The starting design is a 76-residue helical minibinder, and the model finds no settled position for it on its target, a DUF3263 domain-containing protein from Streptomyces. Every structure and effect on binding here is a computational call, and nothing is measured.

Target: MTLPDPEAGSPPPPAGEPAAVPCEPSVLQTIGIRYVLAVAARNLAPSARDRVIREDLGISPTAYFQLLNALLDSVDSLKVDPVTVYRLRRIRDSRREAREGDTP

Starting design: EESIFEAFAGRRGRLRVAVAKGYIRVALESGDEEELETALEVAREVLKRARDPRAREFLERRIRELEEALRRARRQ

Each round edits the best design so far, called the reference, and is compared with it. Edited positions always belong to the binder.

Round 1 makes G22A in helix 2 and R54E in helix 4. Computationally, this binder binds more favorably than the starting design. A defined pose appears, with A22 grazing target Q29 and I33 and E54 making no lasting contact. Alanine may steady the helix better than glycine, but the effects of the two edits cannot be separated. Both are carried forward.

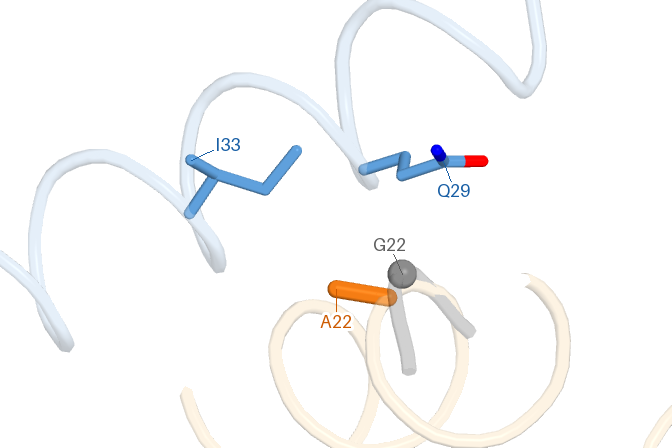
G22A beside target Q29 and I33, with the old side chain gray, the new one orange and target residues blue. Dashes in these pictures mark polar contacts in a single prediction; the discussion ignores those that don't recur across predictions.

Round 2 makes R12F in helix 2. Predicted affinity flag: far down. R12 forms a salt bridge with target D56 in the reference, and with phenylalanine the binder has no reliable placement. A nonpolar ring offers the carboxylate neither charge nor a hydrogen bond, which probably explains the loss. R12 stays.

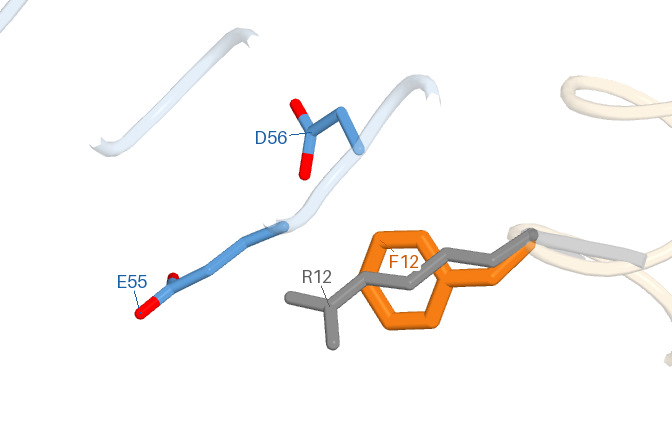
R12F near target E55 and D56, with the variant laid onto the earlier pose.

Round 3 combines I4E, E34R and V42I, flagged as probably looser than the reference. Before the edits, I4 in helix 1 rests on target R34 and Y35. In helix 3, E34 hydrogen-bonds to target Q66 and V42 lies against target I59. The variant's pose is uncertain. Charging a hydrophobic contact, changing a polar partner or crowding I59 could each contribute, and none of the edits is kept.

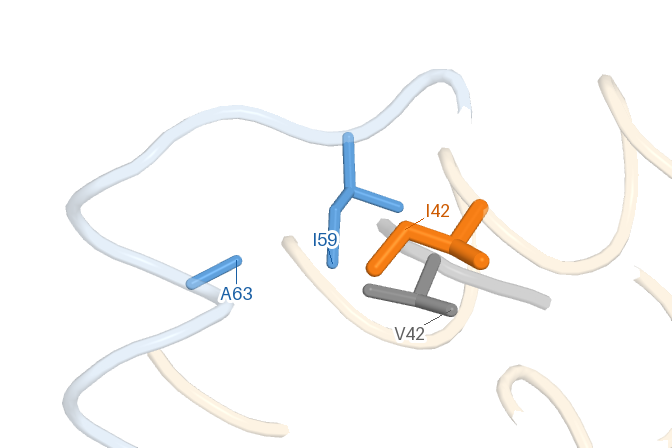
V42I beside target I59 and A63.

Round 4 brings Y23K in helix 2 and E41L in helix 3. Once they are introduced, the predicted interaction weakens. Y23 had covered target A63 and L67 and hydrogen-bonded to the A63 backbone, while E41 only brushed target S60. The variant no longer docks convincingly. Losing the ring on a hydrophobic patch seems the likelier cause, though it is not isolated. Both edits are dropped.

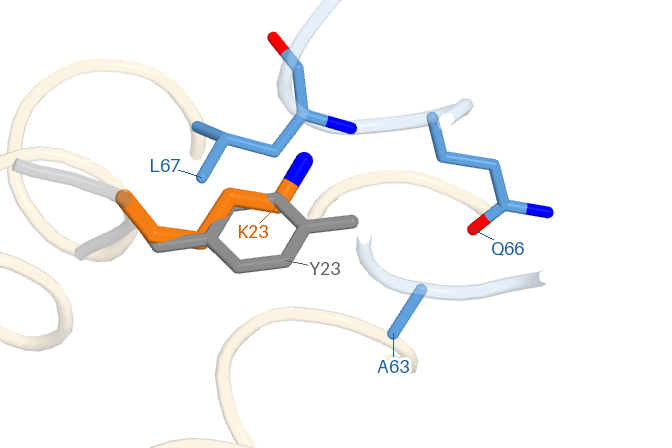
Y23K near target A63, Q66 and L67, with the variant laid onto the earlier pose.

Round 5 examines R16F with A22L, both in helix 2, and the computed result is a large loss relative to the reference. R16 had lain along target L57 and hydrogen-bonded to the backbone of target E55, a bond phenylalanine cannot make. Leucine may also be too large where A22 skims target Q29 and I33. No dependable pose remains, and the reference stands.

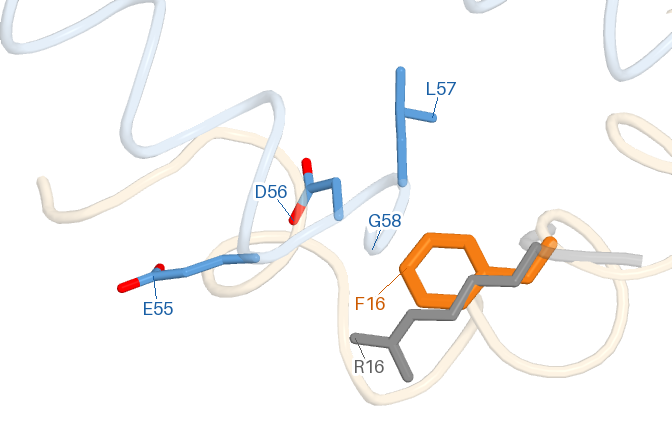
R16F near target E55, D56, L57 and G58, with the variant laid onto the earlier pose.

Round 6 pairs E2V in helix 1 with K21R in helix 2. If they were made, binding would probably be badly compromised. E2 has no persistent contact in the reference, and K21 leans on target L28. The variant's placement is unresolved, a severe result for a conservative swap and a noncontacting edit that the contacts do not explain. Neither is kept.

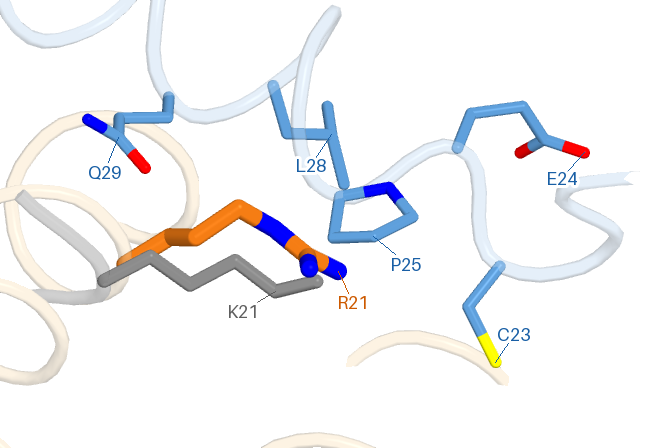
K21R near target P25, L28 and Q29.

Round 7 makes F8L and R16Y. Computationally, this binder binds far less favorably than the reference. F8, in the loop after helix 1, had touched target I31, and R16 had engaged target E55 and L57. The model cannot place the variant with confidence. An aromatic at position 16 again accompanies a large loss, suggesting a need for arginine's flexible, polar reach, although another edit is present both times. Both edits are discarded.

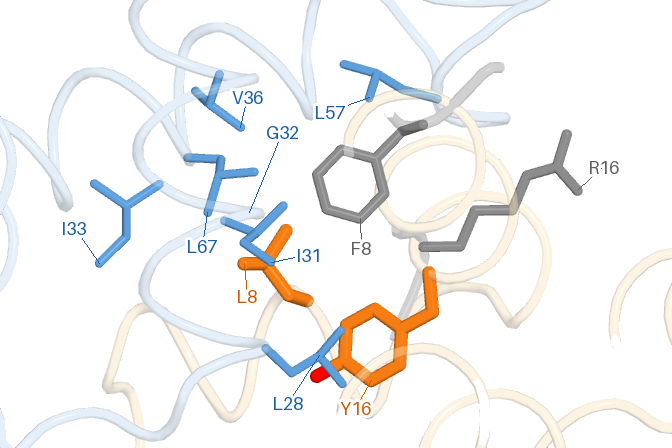
R16Y and F8L, with target residues including L28, I31, V36 and L57.

Round 8 makes R12Y and Y23V. Predicted affinity flag: down. Tyrosine cannot reproduce the R12 salt bridge to target D56. Valine lacks both the ring that covers target A63 and L67 and the hydroxyl that reaches the A63 backbone. Either change could account for the variant's ill-defined pose, and the reference is unchanged.

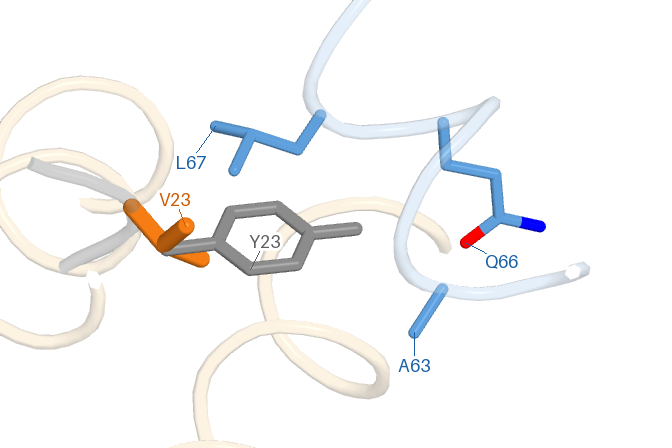
Y23V near target A63, Q66 and L67, with the variant laid onto the earlier pose.

Round 9 makes E29R in helix 2, flagged as probably tighter than the reference. E29 had put a negative charge close to target D76, and R29 forms a salt bridge with it. Turning repulsion into attraction plausibly explains the gain, even though binder R25 stops resting on target Q29. E29R joins the reference.

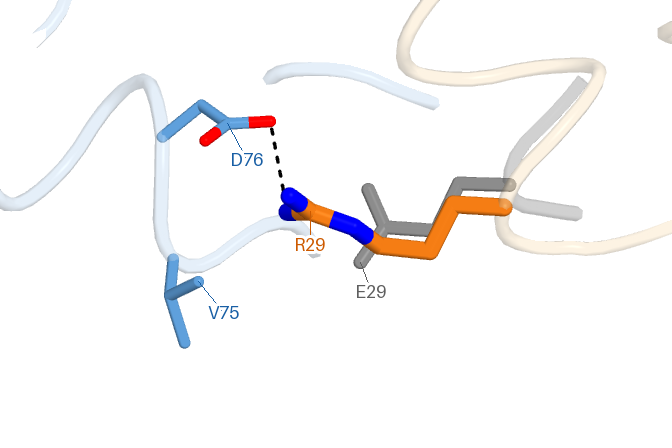
E29R beside target V75 and D76.

Round 10 brings A7M, F8Y and E35L. Once they are introduced, the modelled interaction strengthens. Position 7 in helix 1 stays clear of the target, and Y8 keeps the F8 contact with target I31. In helix 3, E35 had touched target A70, and L35 reaches Q66 as well. Leucine probably suits that partly nonpolar surface better, but the credit is shared.

Along helix 2, R16 gains target G58, K21 gains a backbone hydrogen bond with target Q29, and A22 settles on target G32. R16 gives up a bond to the target D56 backbone, and V19 leaves target G32 and L57. All three edits are carried forward.

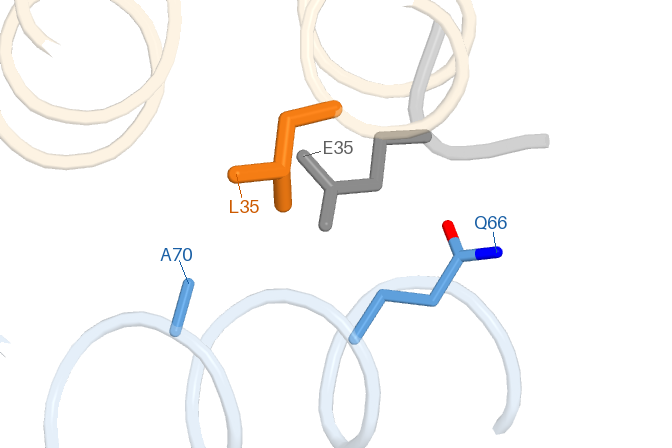
E35L beside target Q66 and A70.

Round 11 examines F5I in helix 1 with K48R in helix 3, and the predicted result is a gain over the reference. F5 had lain across target Y35, A38, V39 and R42, whereas I5 holds no regular contact. Position 48 is off the interface before and after, and binder L15 loses its contact with target L57. These contacts do not explain the improvement. Both edits are kept.

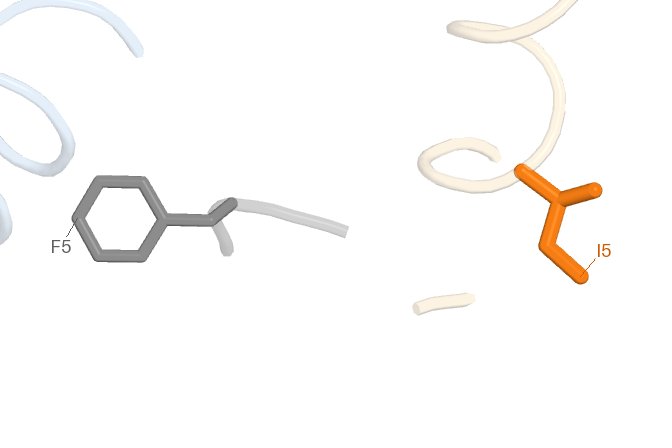
F5I, with the old binder laid onto the new pose and no target residue close enough to draw.

Round 12 is A18W in helix 2. If it were made, binding would probably be severely compromised. A18 fits against target L28 and I31, while W18 spreads over target L28, Q29, G32 and I33, and the binder shifts. Binder I4 and Y8 pick up target Y35, and Y23 picks up target Q66. However, K21 leaves target L28, A22 leaves target G32, and Y23 loses its bond to the target A63 backbone. The large ring appears to pry helix 2 out of its seat, so A18 stays.

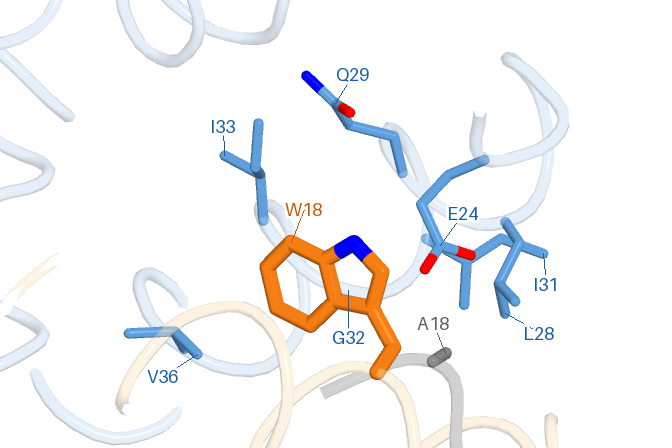
A18W among target L28, Q29, I31, G32 and I33.

Round 13 makes E34R on its own. Computationally, this binder binds comparably to the reference. Glutamate and arginine both just graze target Q66, so charge seems to matter little at this edge. That hints that the other edits drove the round 3 loss, though the reference has changed since. E34R is not adopted.

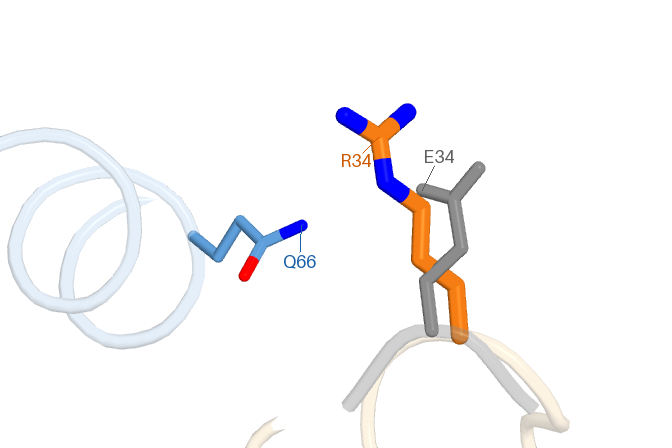
E34R beside target Q66.

Round 14 makes V17A and V26T in helix 2 and F58Y in helix 4. Predicted affinity flag: up. A17 gives up a faint contact with target L28, and position 58 remains away from the target. T26 keeps valine's contacts with target L67 and L71 and adds A70, which binder L35 releases.

The pose moves, bringing binder R14 onto target L28 and Y23 onto target I59, and renewing the R29 salt bridge with target D76. The gain may come from this reseating, and no single edit can be credited. All three enter the reference.

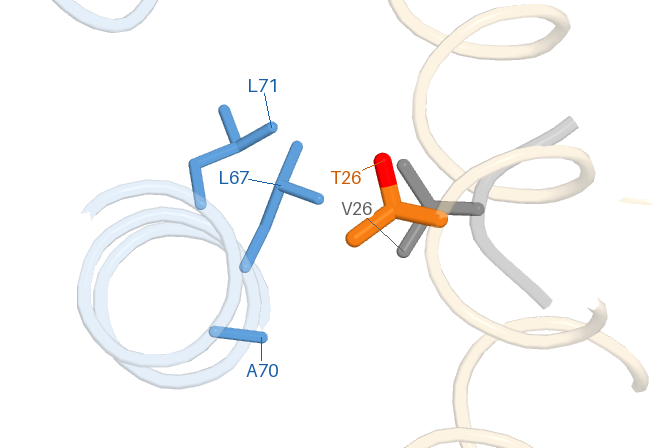
V26T beside target L67, A70 and L71.

Round 15 combines A18L, K21Y and R25M in helix 2, flagged as probably far looser than the reference. L18 still meets target L28 and I31, and Y21 still meets L28. R25, however, had hydrogen-bonded to the backbone of target P22, C23 and E24 and paired with target D76, while M25 only rests on target Q29. The binder moves, R14 leaves target L28, and R29 loses its bond to the target P22 backbone. The lost polar network and added bulk are both plausible causes. None of the edits is kept.

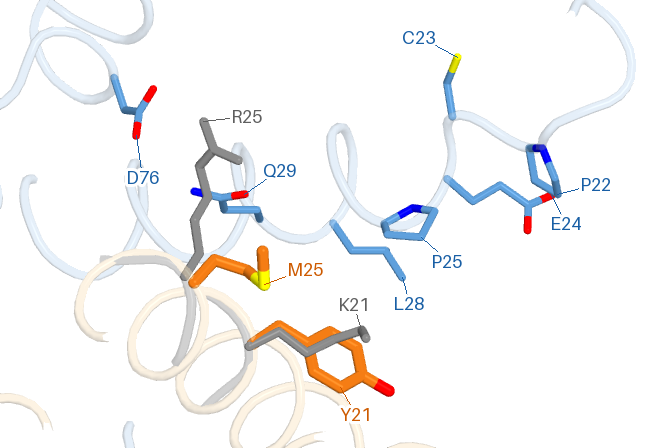
R25M and K21Y, with target residues including P22, C23, E24, L28 and D76.

Round 16 brings R12H and K21V. Once they are introduced, the predicted interaction stays about the same. R12 in this reference touches target E55 and D56 and bonds to the E55 backbone, whereas H12 hydrogen-bonds to D56, perhaps preserving the polar link that phenylalanine could not. V21 extends the K21 contact with target L28 to P25 and Q29.

In the shifted pose, binder R25 bonds to target Q29 and Y58 reaches target P25. Binder R14, V19 and R25 lose target L28, V36 and the P22 backbone, respectively. The trades appear to cancel, and the reference stands.

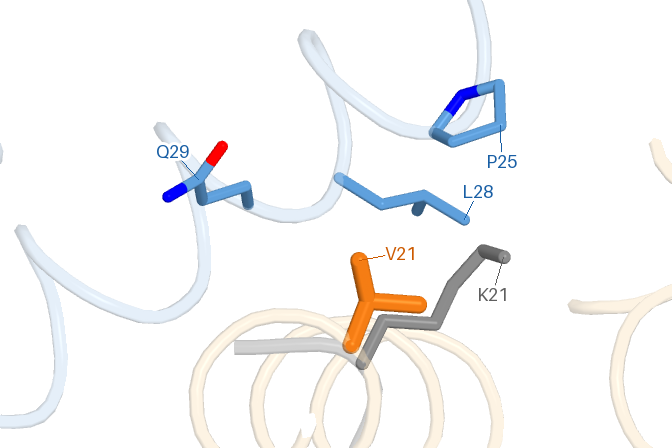
K21V beside target P25, L28 and Q29.

Round 17 examines E1N, L15F and R29P, and the computed result is a loss relative to the reference. Position 1 is free of the target either way. In helix 2, F15 keeps target Y35 and D56 but misses L57, which L15 reaches. P29 loses all that R29 held: target V21, the P22 backbone and the D76 salt bridge. Binder R25 moves against D76 but loses its bond to the target E24 backbone. Proline, which can also distort a helix, is the leading suspect but is not isolated. The edits are dropped.

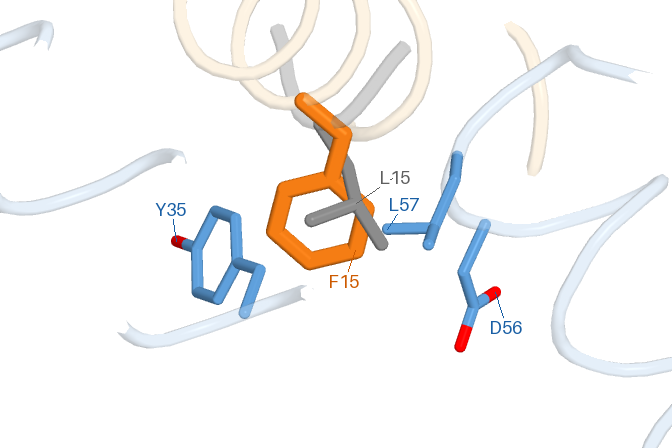
L15F beside target Y35, D56 and L57.

Round 18 pairs A18L with R25K. If they were made, binding would probably be heavily compromised. L18 retains target L28 and I31. K25 keeps the salt bridge to target D76 and bonds to target Q29, but loses arginine's hold on the P22, C23 and E24 backbone. As the pose shifts, binder Y23 bonds to target Q66, but R14 and K21 leave target L28 and A22 leaves target G32, echoing A18W. Bulk at 18 and the missing guanidinium could both contribute, so neither edit is kept.

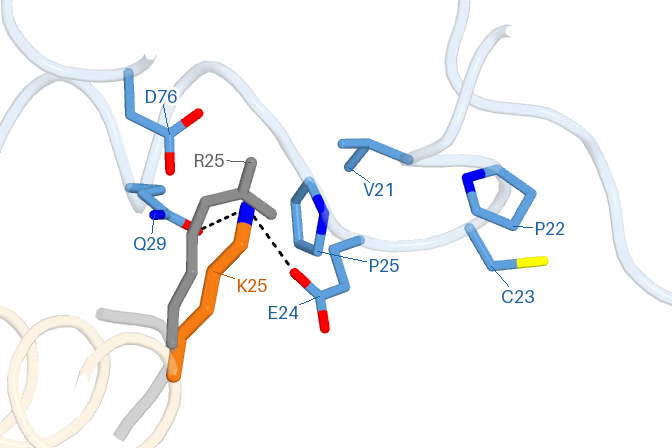
R25K near target P22, C23, E24, Q29 and D76.

The best design overall is the round 14 reference, carrying F5I, A7M, F8Y, V17A, G22A, V26T, E29R, E35L, K48R, R54E and F58Y. It is predicted to bind far better than the start, with a confidently modelled interface.

Final design: EESIIEMYAGRRGRLRAAVAKAYIRTALRSGDEELLETALEVAREVLRRARDPEAREYLERRIRELEEALRRARRQ

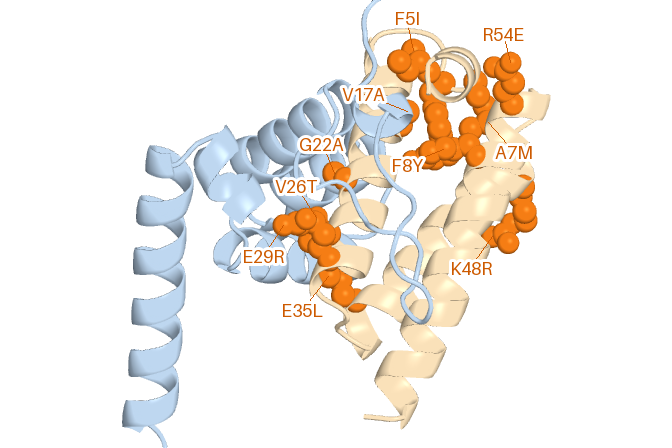
The final complex, with the target pale blue, the binder pale orange and side chains that differ from the start as orange spheres.

The predictions favor a binder whose helix 2 carries the interface, with a close-fitting, largely nonpolar middle and polar anchors at both ends. In the middle, small A18 and A22 sit against target L28, I31 and G32. Binder L15 and V19 cover target Y35, V36 and L57, while R14 and K21 lean on target L28. Binder Y23 supplies a ring for target I59, A63 and L67 and a hydroxyl for the A63 backbone, and compact T26 meets target L67, A70 and L71. From helix 3, L35, T38 and V42 add support at target Q66, A63 and I59.

At one end, the predictions favor hydrogen-bond donors near target E55 and D56: arginine at 16 and at 12, where histidine is tolerated alongside K21V. At the other, they favor arginines at 25 and 29, which pair with target D76 and bond to the backbone of the target loop around P22.

The clearest things to avoid, each shown by a lone edit, are tryptophan at 18, phenylalanine at 12 and an acid at 29. Evidence from combined edits also weighs against leucine at 18 or 22, aromatics at 16, proline at 29, and replacing Y23 or R25.